The surface we are looking at belongs to head decoration protein. It runs from a short stretch of helix, through a loop bearing a glutamate, into a strand with exposed backbone, and takes in neighbouring loops. A nanobody covers it.

Here is the target: MSLKPKKVQFENEQPEFLRDAKNLEWTVGNITLDSSKLTEGQVIKGGTAVFKNTESDLFELVQTSTPESMTAPVLTGHAVKIEDVQVNEQVSALRKASVYEELLTGVTNNFKKATQGRITFDV

And here is our starting binder: QLQLQESGPGLVKPSETLSLTCTVSGGSVSDPYYLWGWIRQPPGKGLEWIGHINYSGRTKYNPSLENRVTISVDTSKNQFSLKLSSVTAADTAVYYCARSYSPGDLADHRGQGTLVTVSS

Structure prediction before any mutation:
């Protein structure tokens, strides 16, 4: 008998930064964060801007210097704690969504341009 | 409202240790979502990330400086600090304490900055 999942949706299961539940597009499967570029014990919020490093195929946090040409810009879907920088963490991600920009982390003008309108940033 | 304030000597002699403290108000150095760190800007040059510390005391440093840098956090005083040893004139810069969410990046909040001059 499988556990009846707590559809209770842990307080972090629903992305609070979503403006609505329509026109969402999640990535196929989880993305993998490059934990080696993060700090042990750090918590990465849901709604954090990330991009894919094409040499490693791992996702990294968007930084001020990250160019508009960044590959696969997406938003993380839920919070994840970096328990061990030698172990890459997986997290759900949104490719397309309508979002409240003020609830996001790490969104730069270059990130917005790189998404090419897939993500609508509301005030 | 989050405020970061640098304090420490503005003049340091060559070969000595540069020591700065950042006092945080309107936020907490114990917050697990953020990194507390230091960046600097030498005269006429761009910003350079020095390093950061998180709530649990884990650090990352700029590889070019890591053998001279120590960053520490005092959660009871809501402060974090920088020590940079064996300074030379090349370490003259405006030093900023900073909050960030990404290692190696520019801060989402910075203090006003303090000029530290390395001179005999």
């Amino acid at each position: 008998m499988s556990l009846k999942p707590k559809k209770v949706q842990f307080e972090n299961e629903q992305p609070e930064f979503l403006r609505d539940a329509k026109n969402l597009e999640w990535t196929v499967g989880n993305i993998t964060l490059d934990s080696s570029k993060l700090t042990e014990g750090q918590v990465i919020k849901g709604g954090t801007a990330v991009f894919k490093n094409t040499e490693s195929d791992l996702f990294e946090l968007v930084q001020t210097s990250t160019p508009e040409s960044m590959t696969a810009p997406v938003l993380t879907g839920h919070a994840v704690k970096i328990e061990d920088v030698q172990v890459n963490e997986q997290v759900s991600a949104l490719r397309k969504a309508s979002v409240y920009e003020e609830l996001l982390t790490g969104v730069t003008n270059n990130f917005k341009k790189a998404t090419q309108g897939r993500i609508t940033f509301d005030v | 409202q989050l405020q970061l304030q640098e304090s420490g000597p503005g003049l340091v002699k060559p070969s000595e240790t540069l020591s700065l403290t950042c006092t945080v108000s309107g936020g907490s150095v114990s917050d697990p979502y953020y990194l507390w760190g230091w960046i600097r800007q030498p005269p006429g040059k761009g910003l350079e990330w020095i390093g950061h510390i998180n709530y649990s005391g884990r650090t990352k440093y700029n590889p070019s400086l890591e053998n001279r840098v120590t960053i520490s956090v005092d959660t009871s005083k809501n402060q974090f600090s920088l020590k940079l040893s064996s300074v030379t004139a090349a370490d003259t810069a405006v030093y900023y304490c900073a909050r960030s969410y990404s290692p190696g990046d520019l801060a989402d909040h910075r203090g006003q900055g303090t000029l530290v001059t390395v001179s005999s």

Every structure and verdict on binding you will meet comes from computation, not from measurement. Numbering runs sequentially along each chain, without an antibody scheme.

At the outset, the binder's CDR1 loop lies against target Q42, V43 and K45, CDR2 follows the stretch from S36 to G41, and CDR3 reaches Q63, T64 and T105. Each variant is made from the best design so far, our baseline.

## Variant 1

We begin with Y to T at position 33 and P to Q at 103. Binder Y33 rests on target V43 and K45, while P103 touches L38 and hydrogen-bonds through its backbone to Q63. As a result of these mutations, predicted affinity drops sharply. No reliable bound structure emerges to explain why, and we keep the start.

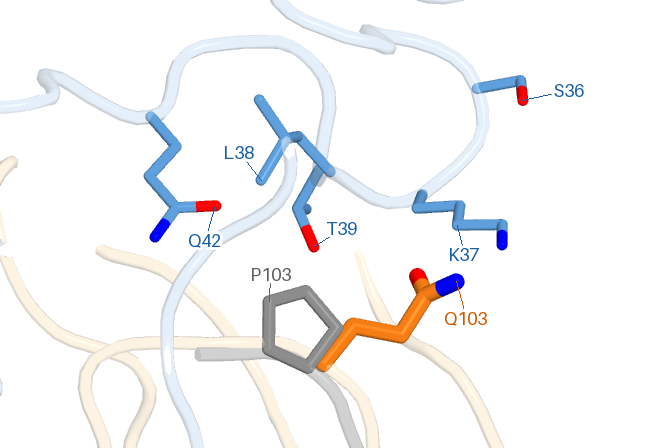
P to Q at 103, old side chain gray and new orange, with target K37, L38 and Q42 in blue. Only one of the repeated predictions is pictured each time, with dashes for its possible hydrogen bonds; the text follows the consensus of the predictions, so the two can differ.

## Variant 2

Now Y to T at 33 comes with D to E at 105. Binder D105 lies against target Q63 and hydrogen-bonds to T64. Given this pair, the variant is expected to fall far short of the baseline. Its placement is uncertain, and although both variants so far share T33, neither tests it alone.

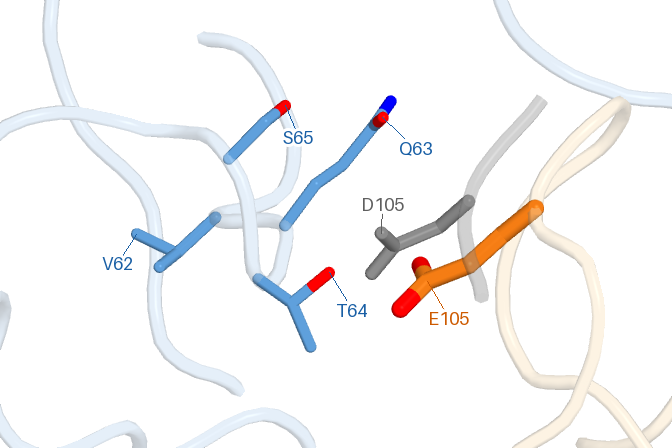
D to E at 105, beside target Q63 and T64.

## Variant 3

The binder is altered by L to E at position 35, which touches target Q42, and D to G at 105, the partner of target T64. Its modelled grip is thereby greatly loosened. We get no trustworthy contacts, though glycine has no side chain to offer T64, which may contribute.

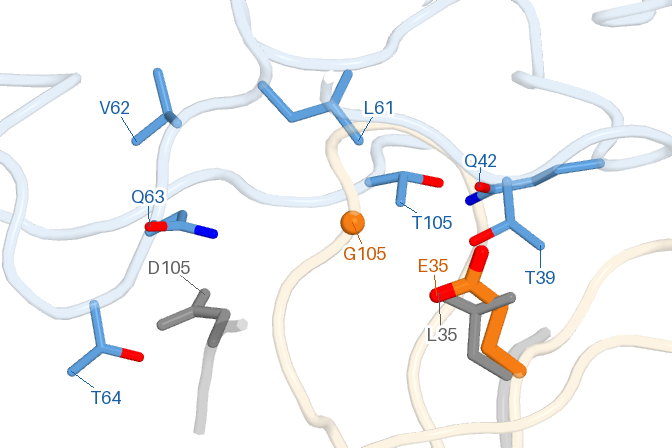
L to E at 35 and D to G at 105, overlaid on the baseline pose near target Q42 and T64.

## Variant 4

Take Y to W at 33, over target V43 and K45, with H to Y at 52, which hydrogen-bonds to target T39. This variant is predicted to bind far more weakly than the baseline. The larger rings might crowd the interface, but without a dependable structure that is a guess.

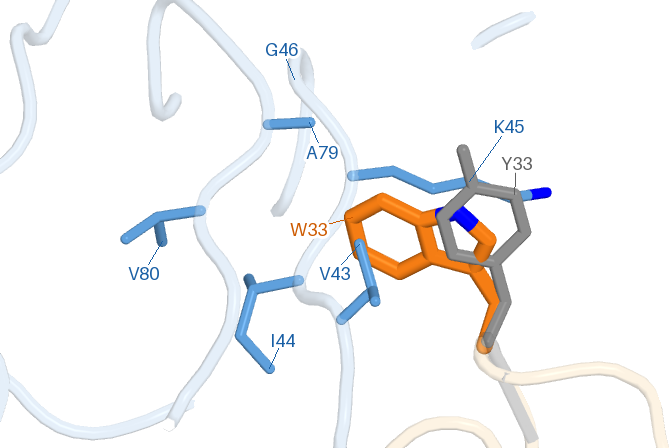
Y to W at 33, overlaid on the baseline pose near target V43 and K45.

## Variant 5

In CDR2, we have R to P at 58 and K to R at 60. Binder R58 forms a salt bridge with target E40, and K60 hydrogen-bonds to the backbone of target S36 and L38. With these mutations, predicted affinity increases, and we have a new baseline.

P58 still touches E40, and R60 keeps those backbone bonds. Binder Y101 gains a bond to target V62's backbone, while N54 and Y55 lose theirs to E40 and G41. Proline may stiffen the loop, but the contacts alone don't explain the gain.

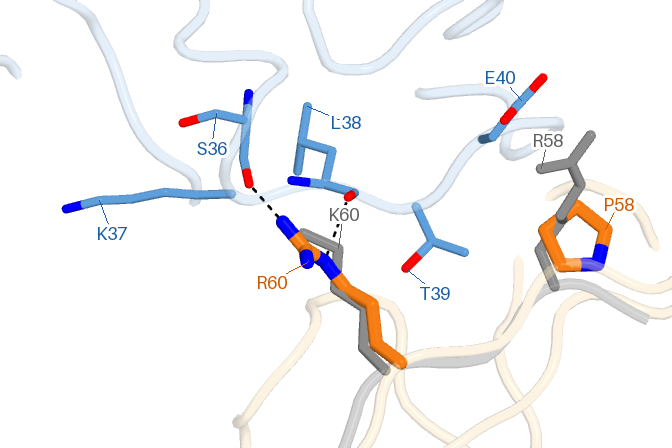
R to P at 58 and K to R at 60, along target S36 through E40.

## Variant 6

Consider P to L at 58, against target E40, and G to A at 104, which grazes target Q63. We expect this variant to trail the baseline badly in binding. It finds no convincing position; perhaps CDR3 needs glycine's flexibility, though either mutation could be responsible.

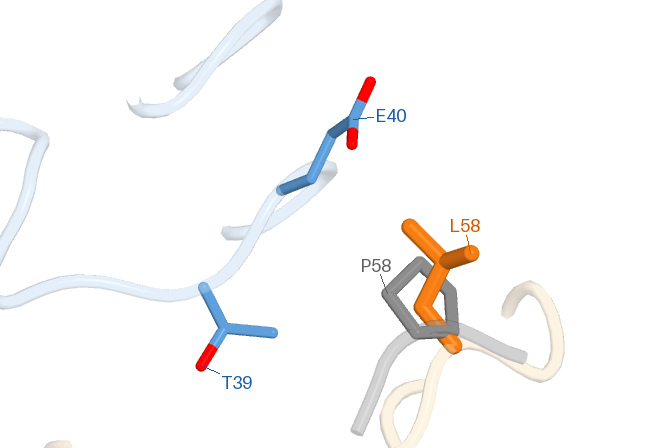
P to L at 58, near target T39 and E40.

## Variant 7

Here the binder takes P to N at 32 and P to A at 103. P32 pairs backbone to backbone with target V43, and P103 sits by target L38. The computed grip becomes much looser. The complex is unresolved, so lost loop rigidity is only a possibility.

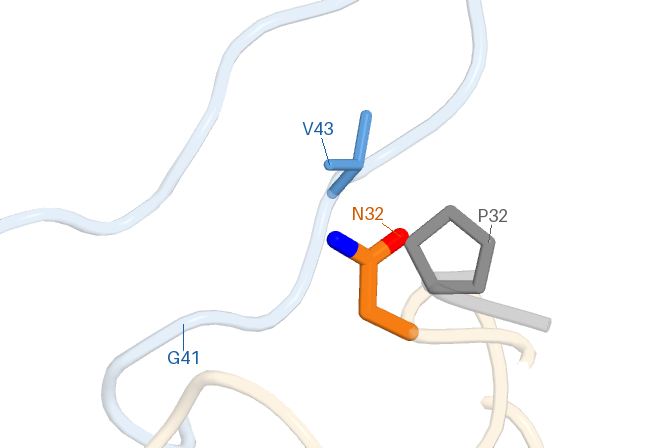
P to N at 32, overlaid on the baseline pose near target G41 and V43.

## Variant 8

Next come Y to W at 34 and Y to L at 101. Binder Y34 only brushes target K45, while Y101 touches L61, T105 and G106 and hydrogen-bonds to Q42 and V62. This variant is predicted to bind more strongly than the baseline, so both mutations carry forward.

W34 now reaches target T105, and L101 keeps T105 and its own backbone bond to Q42. Binder N54 also gains a bond to target G41's backbone. Plausibly, two hydrophobic side chains suit T105's methyl group.

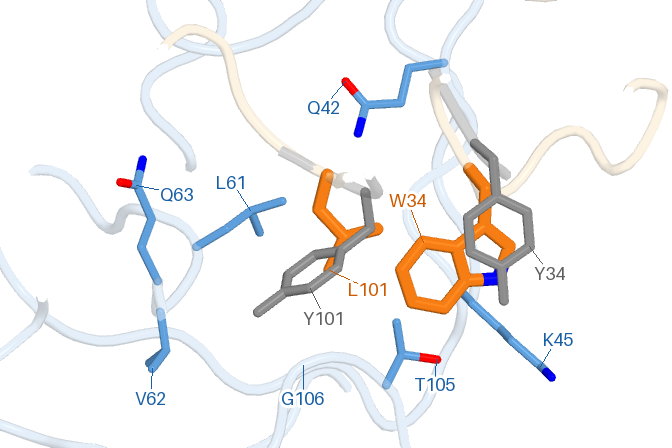
Y to W at 34 and Y to L at 101, with target Q42, K45 and T105.

## Variant 9

Now we see R to K at 60 and P to Q at 103. Binder R60 bonds to the backbone of target S36 and L38; P103 leans on K37 and L38. As a result, predicted affinity falls steeply.

K60 preserves those bonds, and Q103 pairs backbones with K37. But binder W34 leaves T105, N54 loses its G41 bond, and D105 no longer rests on Q63. Those indirect losses may be the cost.

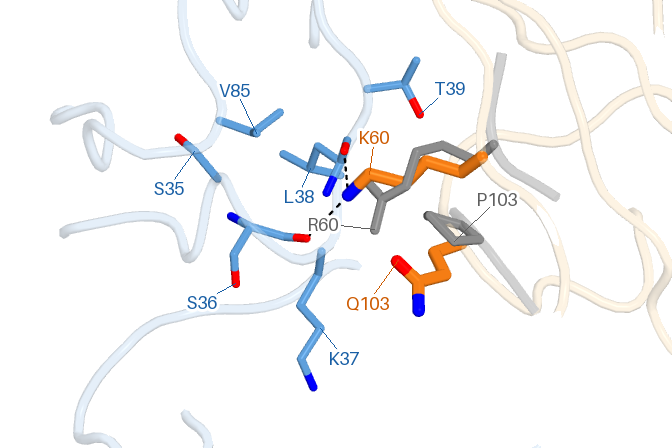
R to K at 60 and P to Q at 103, near target S36, K37 and L38.

## Variant 10

Y to T at 33, over target V43 and K45, returns with A to G at 107, which skims target T64. Given these mutations, the variant is expected to surpass the baseline in binding, and it takes over.

T33 keeps only K45, and G107 stays marginal, so the contacts offer no explanation. Since T33 appeared in two heavy losses, its effect likely depends on its company.

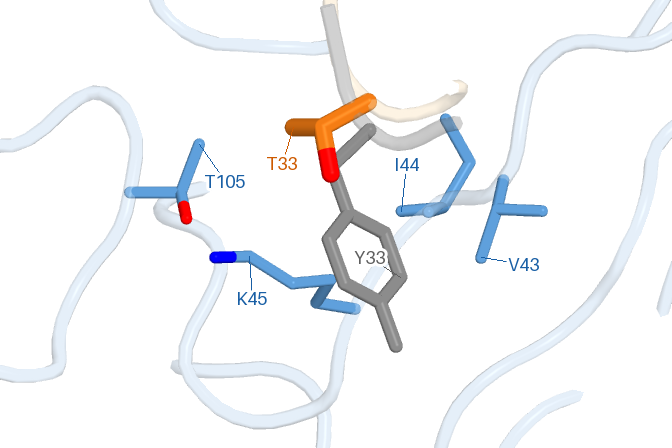
Y to T at 33, beside target V43 and K45.

## Variant 11

The binder is altered by L to H at 101, which contacts target Q42 and T105, and S to E at 102, which touches Q63. Its predicted hold weakens drastically. No credible arrangement appears; added polarity beside T105, or the new charge, may be unwelcome.

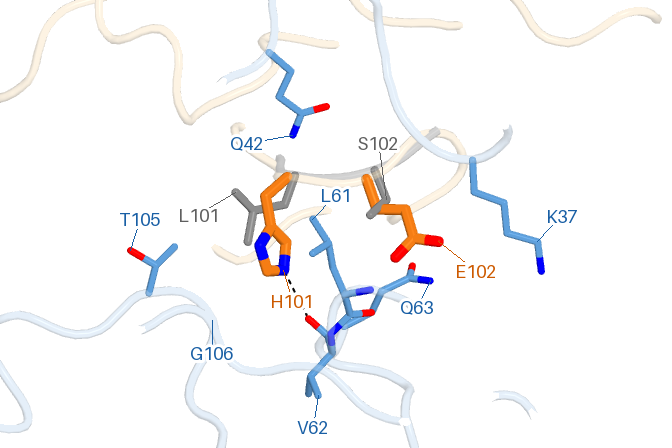
L to H at 101 and S to E at 102, near target Q42, Q63 and T105.

## Variant 12

Try L to Y at 35, against target T39 and Q42, with R to K at 60, bonded to target S36 and L38. This variant is predicted to show much weaker binding than the baseline. Its contacts are unknown, but tyrosine may be too bulky here.

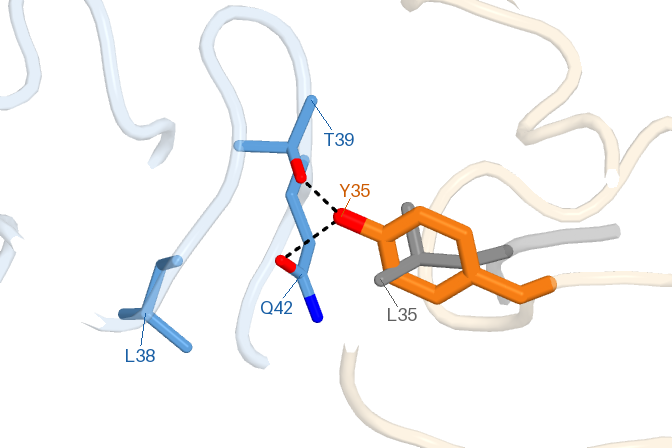
L to Y at 35, near target T39 and Q42.

## Variant 13

Four mutations arrive together: T to E at 33, L to D at 35, H to S at 52 and N to M at 54. Between them, the old residues touch target T39, G41, Q42 and K45. Computed affinity plunges.

The binder docks differently, with E33 forming a salt bridge to target R95 and D35 to target K52. M54 meets target T54 and D57, and S52 has no steady partner. The new charges may favor this other patch.

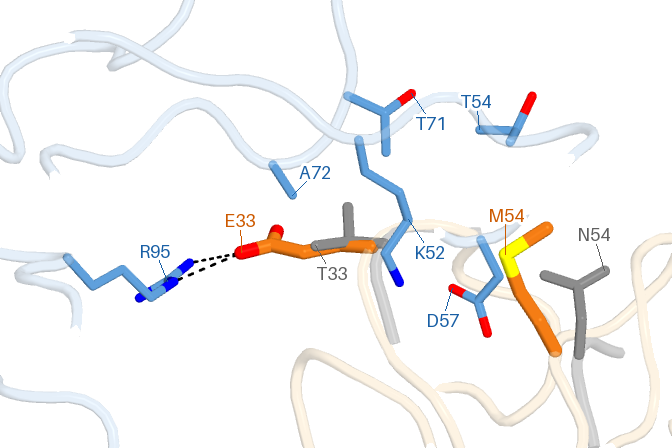
T to E at 33 and N to M at 54, with the old binder overlaid on the new pose near target K52, D57 and R95.

## Variant 14

Now R to K at 60 joins L to P at 101, S to Y at 102 and P to Y at 103. The old residues contact target S36 through T39, Q42, Q63 and T105. Expected binding falls far below the baseline's. No firm structure results, though proline's missing backbone hydrogen and two bulky rings could disrupt CDR3.

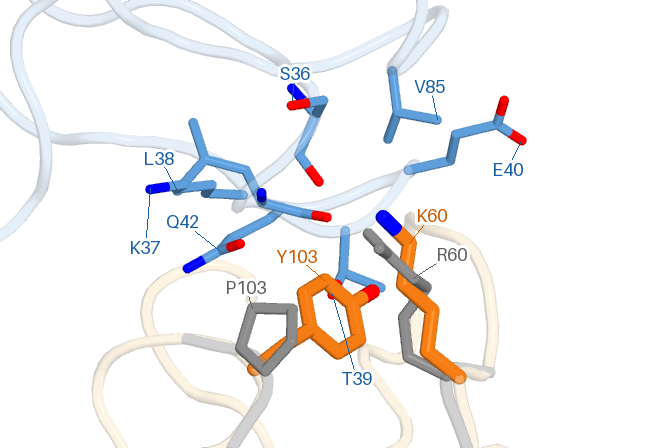
R to K at 60 and P to Y at 103, overlaid on the baseline pose near target S36 through E40.

## Variant 15

Here we have L to S at 35, P to R at 58, R to K at 60 and P to Q at 103. Binder L35 touches target T39 and Q42, P58 touches E40, and R60 and P103 cover S36 through T39. The modelled grip tightens, and all four are kept.

R58 restores the E40 salt bridge, K60 holds the S36 and L38 backbone, and Q103's backbone bonds to K37 and Q63. S35 hardly reaches T39, whose hydrogen bond passes from binder H52 to N54, while T33's backbone gains one to Q42. Remember that K60 with Q103 fared badly in variant 9. The smaller S35 or the salt bridge may accommodate them, although positions 33 and 107 also differ.

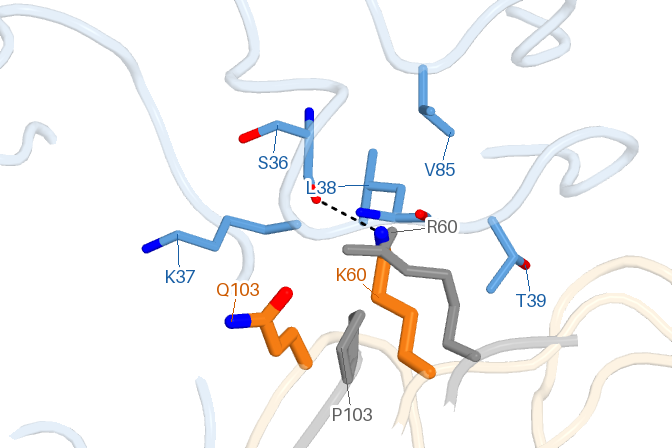
R to K at 60 and P to Q at 103, with target S36, K37 and L38.

## What the target asks for

Variant 15 is our best design, predicted to bind far better than the start, with a confidently modelled interface. It carries T33, W34, S35, L101, Q103 and G107, with positions 58 and 60 back where they began.

Its sequence is: QLQLQESGPGLVKPSETLSLTCTVSGGSVSDPTWSWGWIRQPPGKGLEWIGHINYSGRTKYNPSLENRVTISVDTSKNQFSLKLSSVTAADTAVYYCARSLSQGDLGDHRGQGTLVTVSS

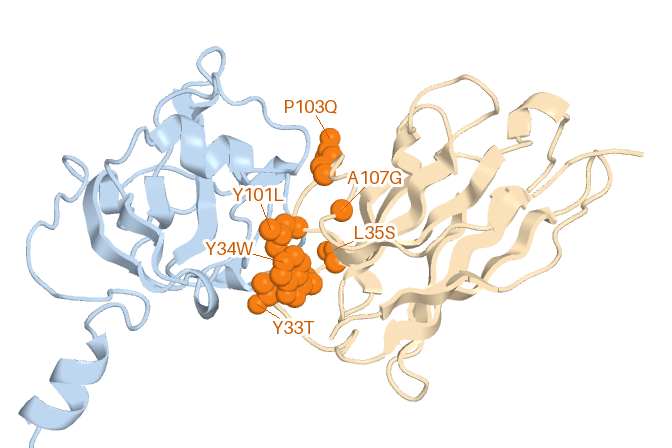
The final complex, target pale blue and binder pale orange, with side chains changed from the start as orange spheres.

The predictions favor a binder whose backbone does much of the bonding: position 32 to target V43, 33 and 101 to Q42, and 103 to K37 and Q63. In CDR2, they favor a long positive side chain at 60 for the target's backbone, hydrogen-bonding N54 and Y55, and arginine at 58 facing E40, although proline also serves. Target T105 appears to suit hydrophobic residues at 34 and 101, and Q63 small polar ones at 102 and 105.

They discourage combinations that put acidic or aromatic residues at 35, crowd CDR3 with rings, or replace binder P32, H52, G104 or D105. No mutation is tested alone, so take these as preferences among combinations.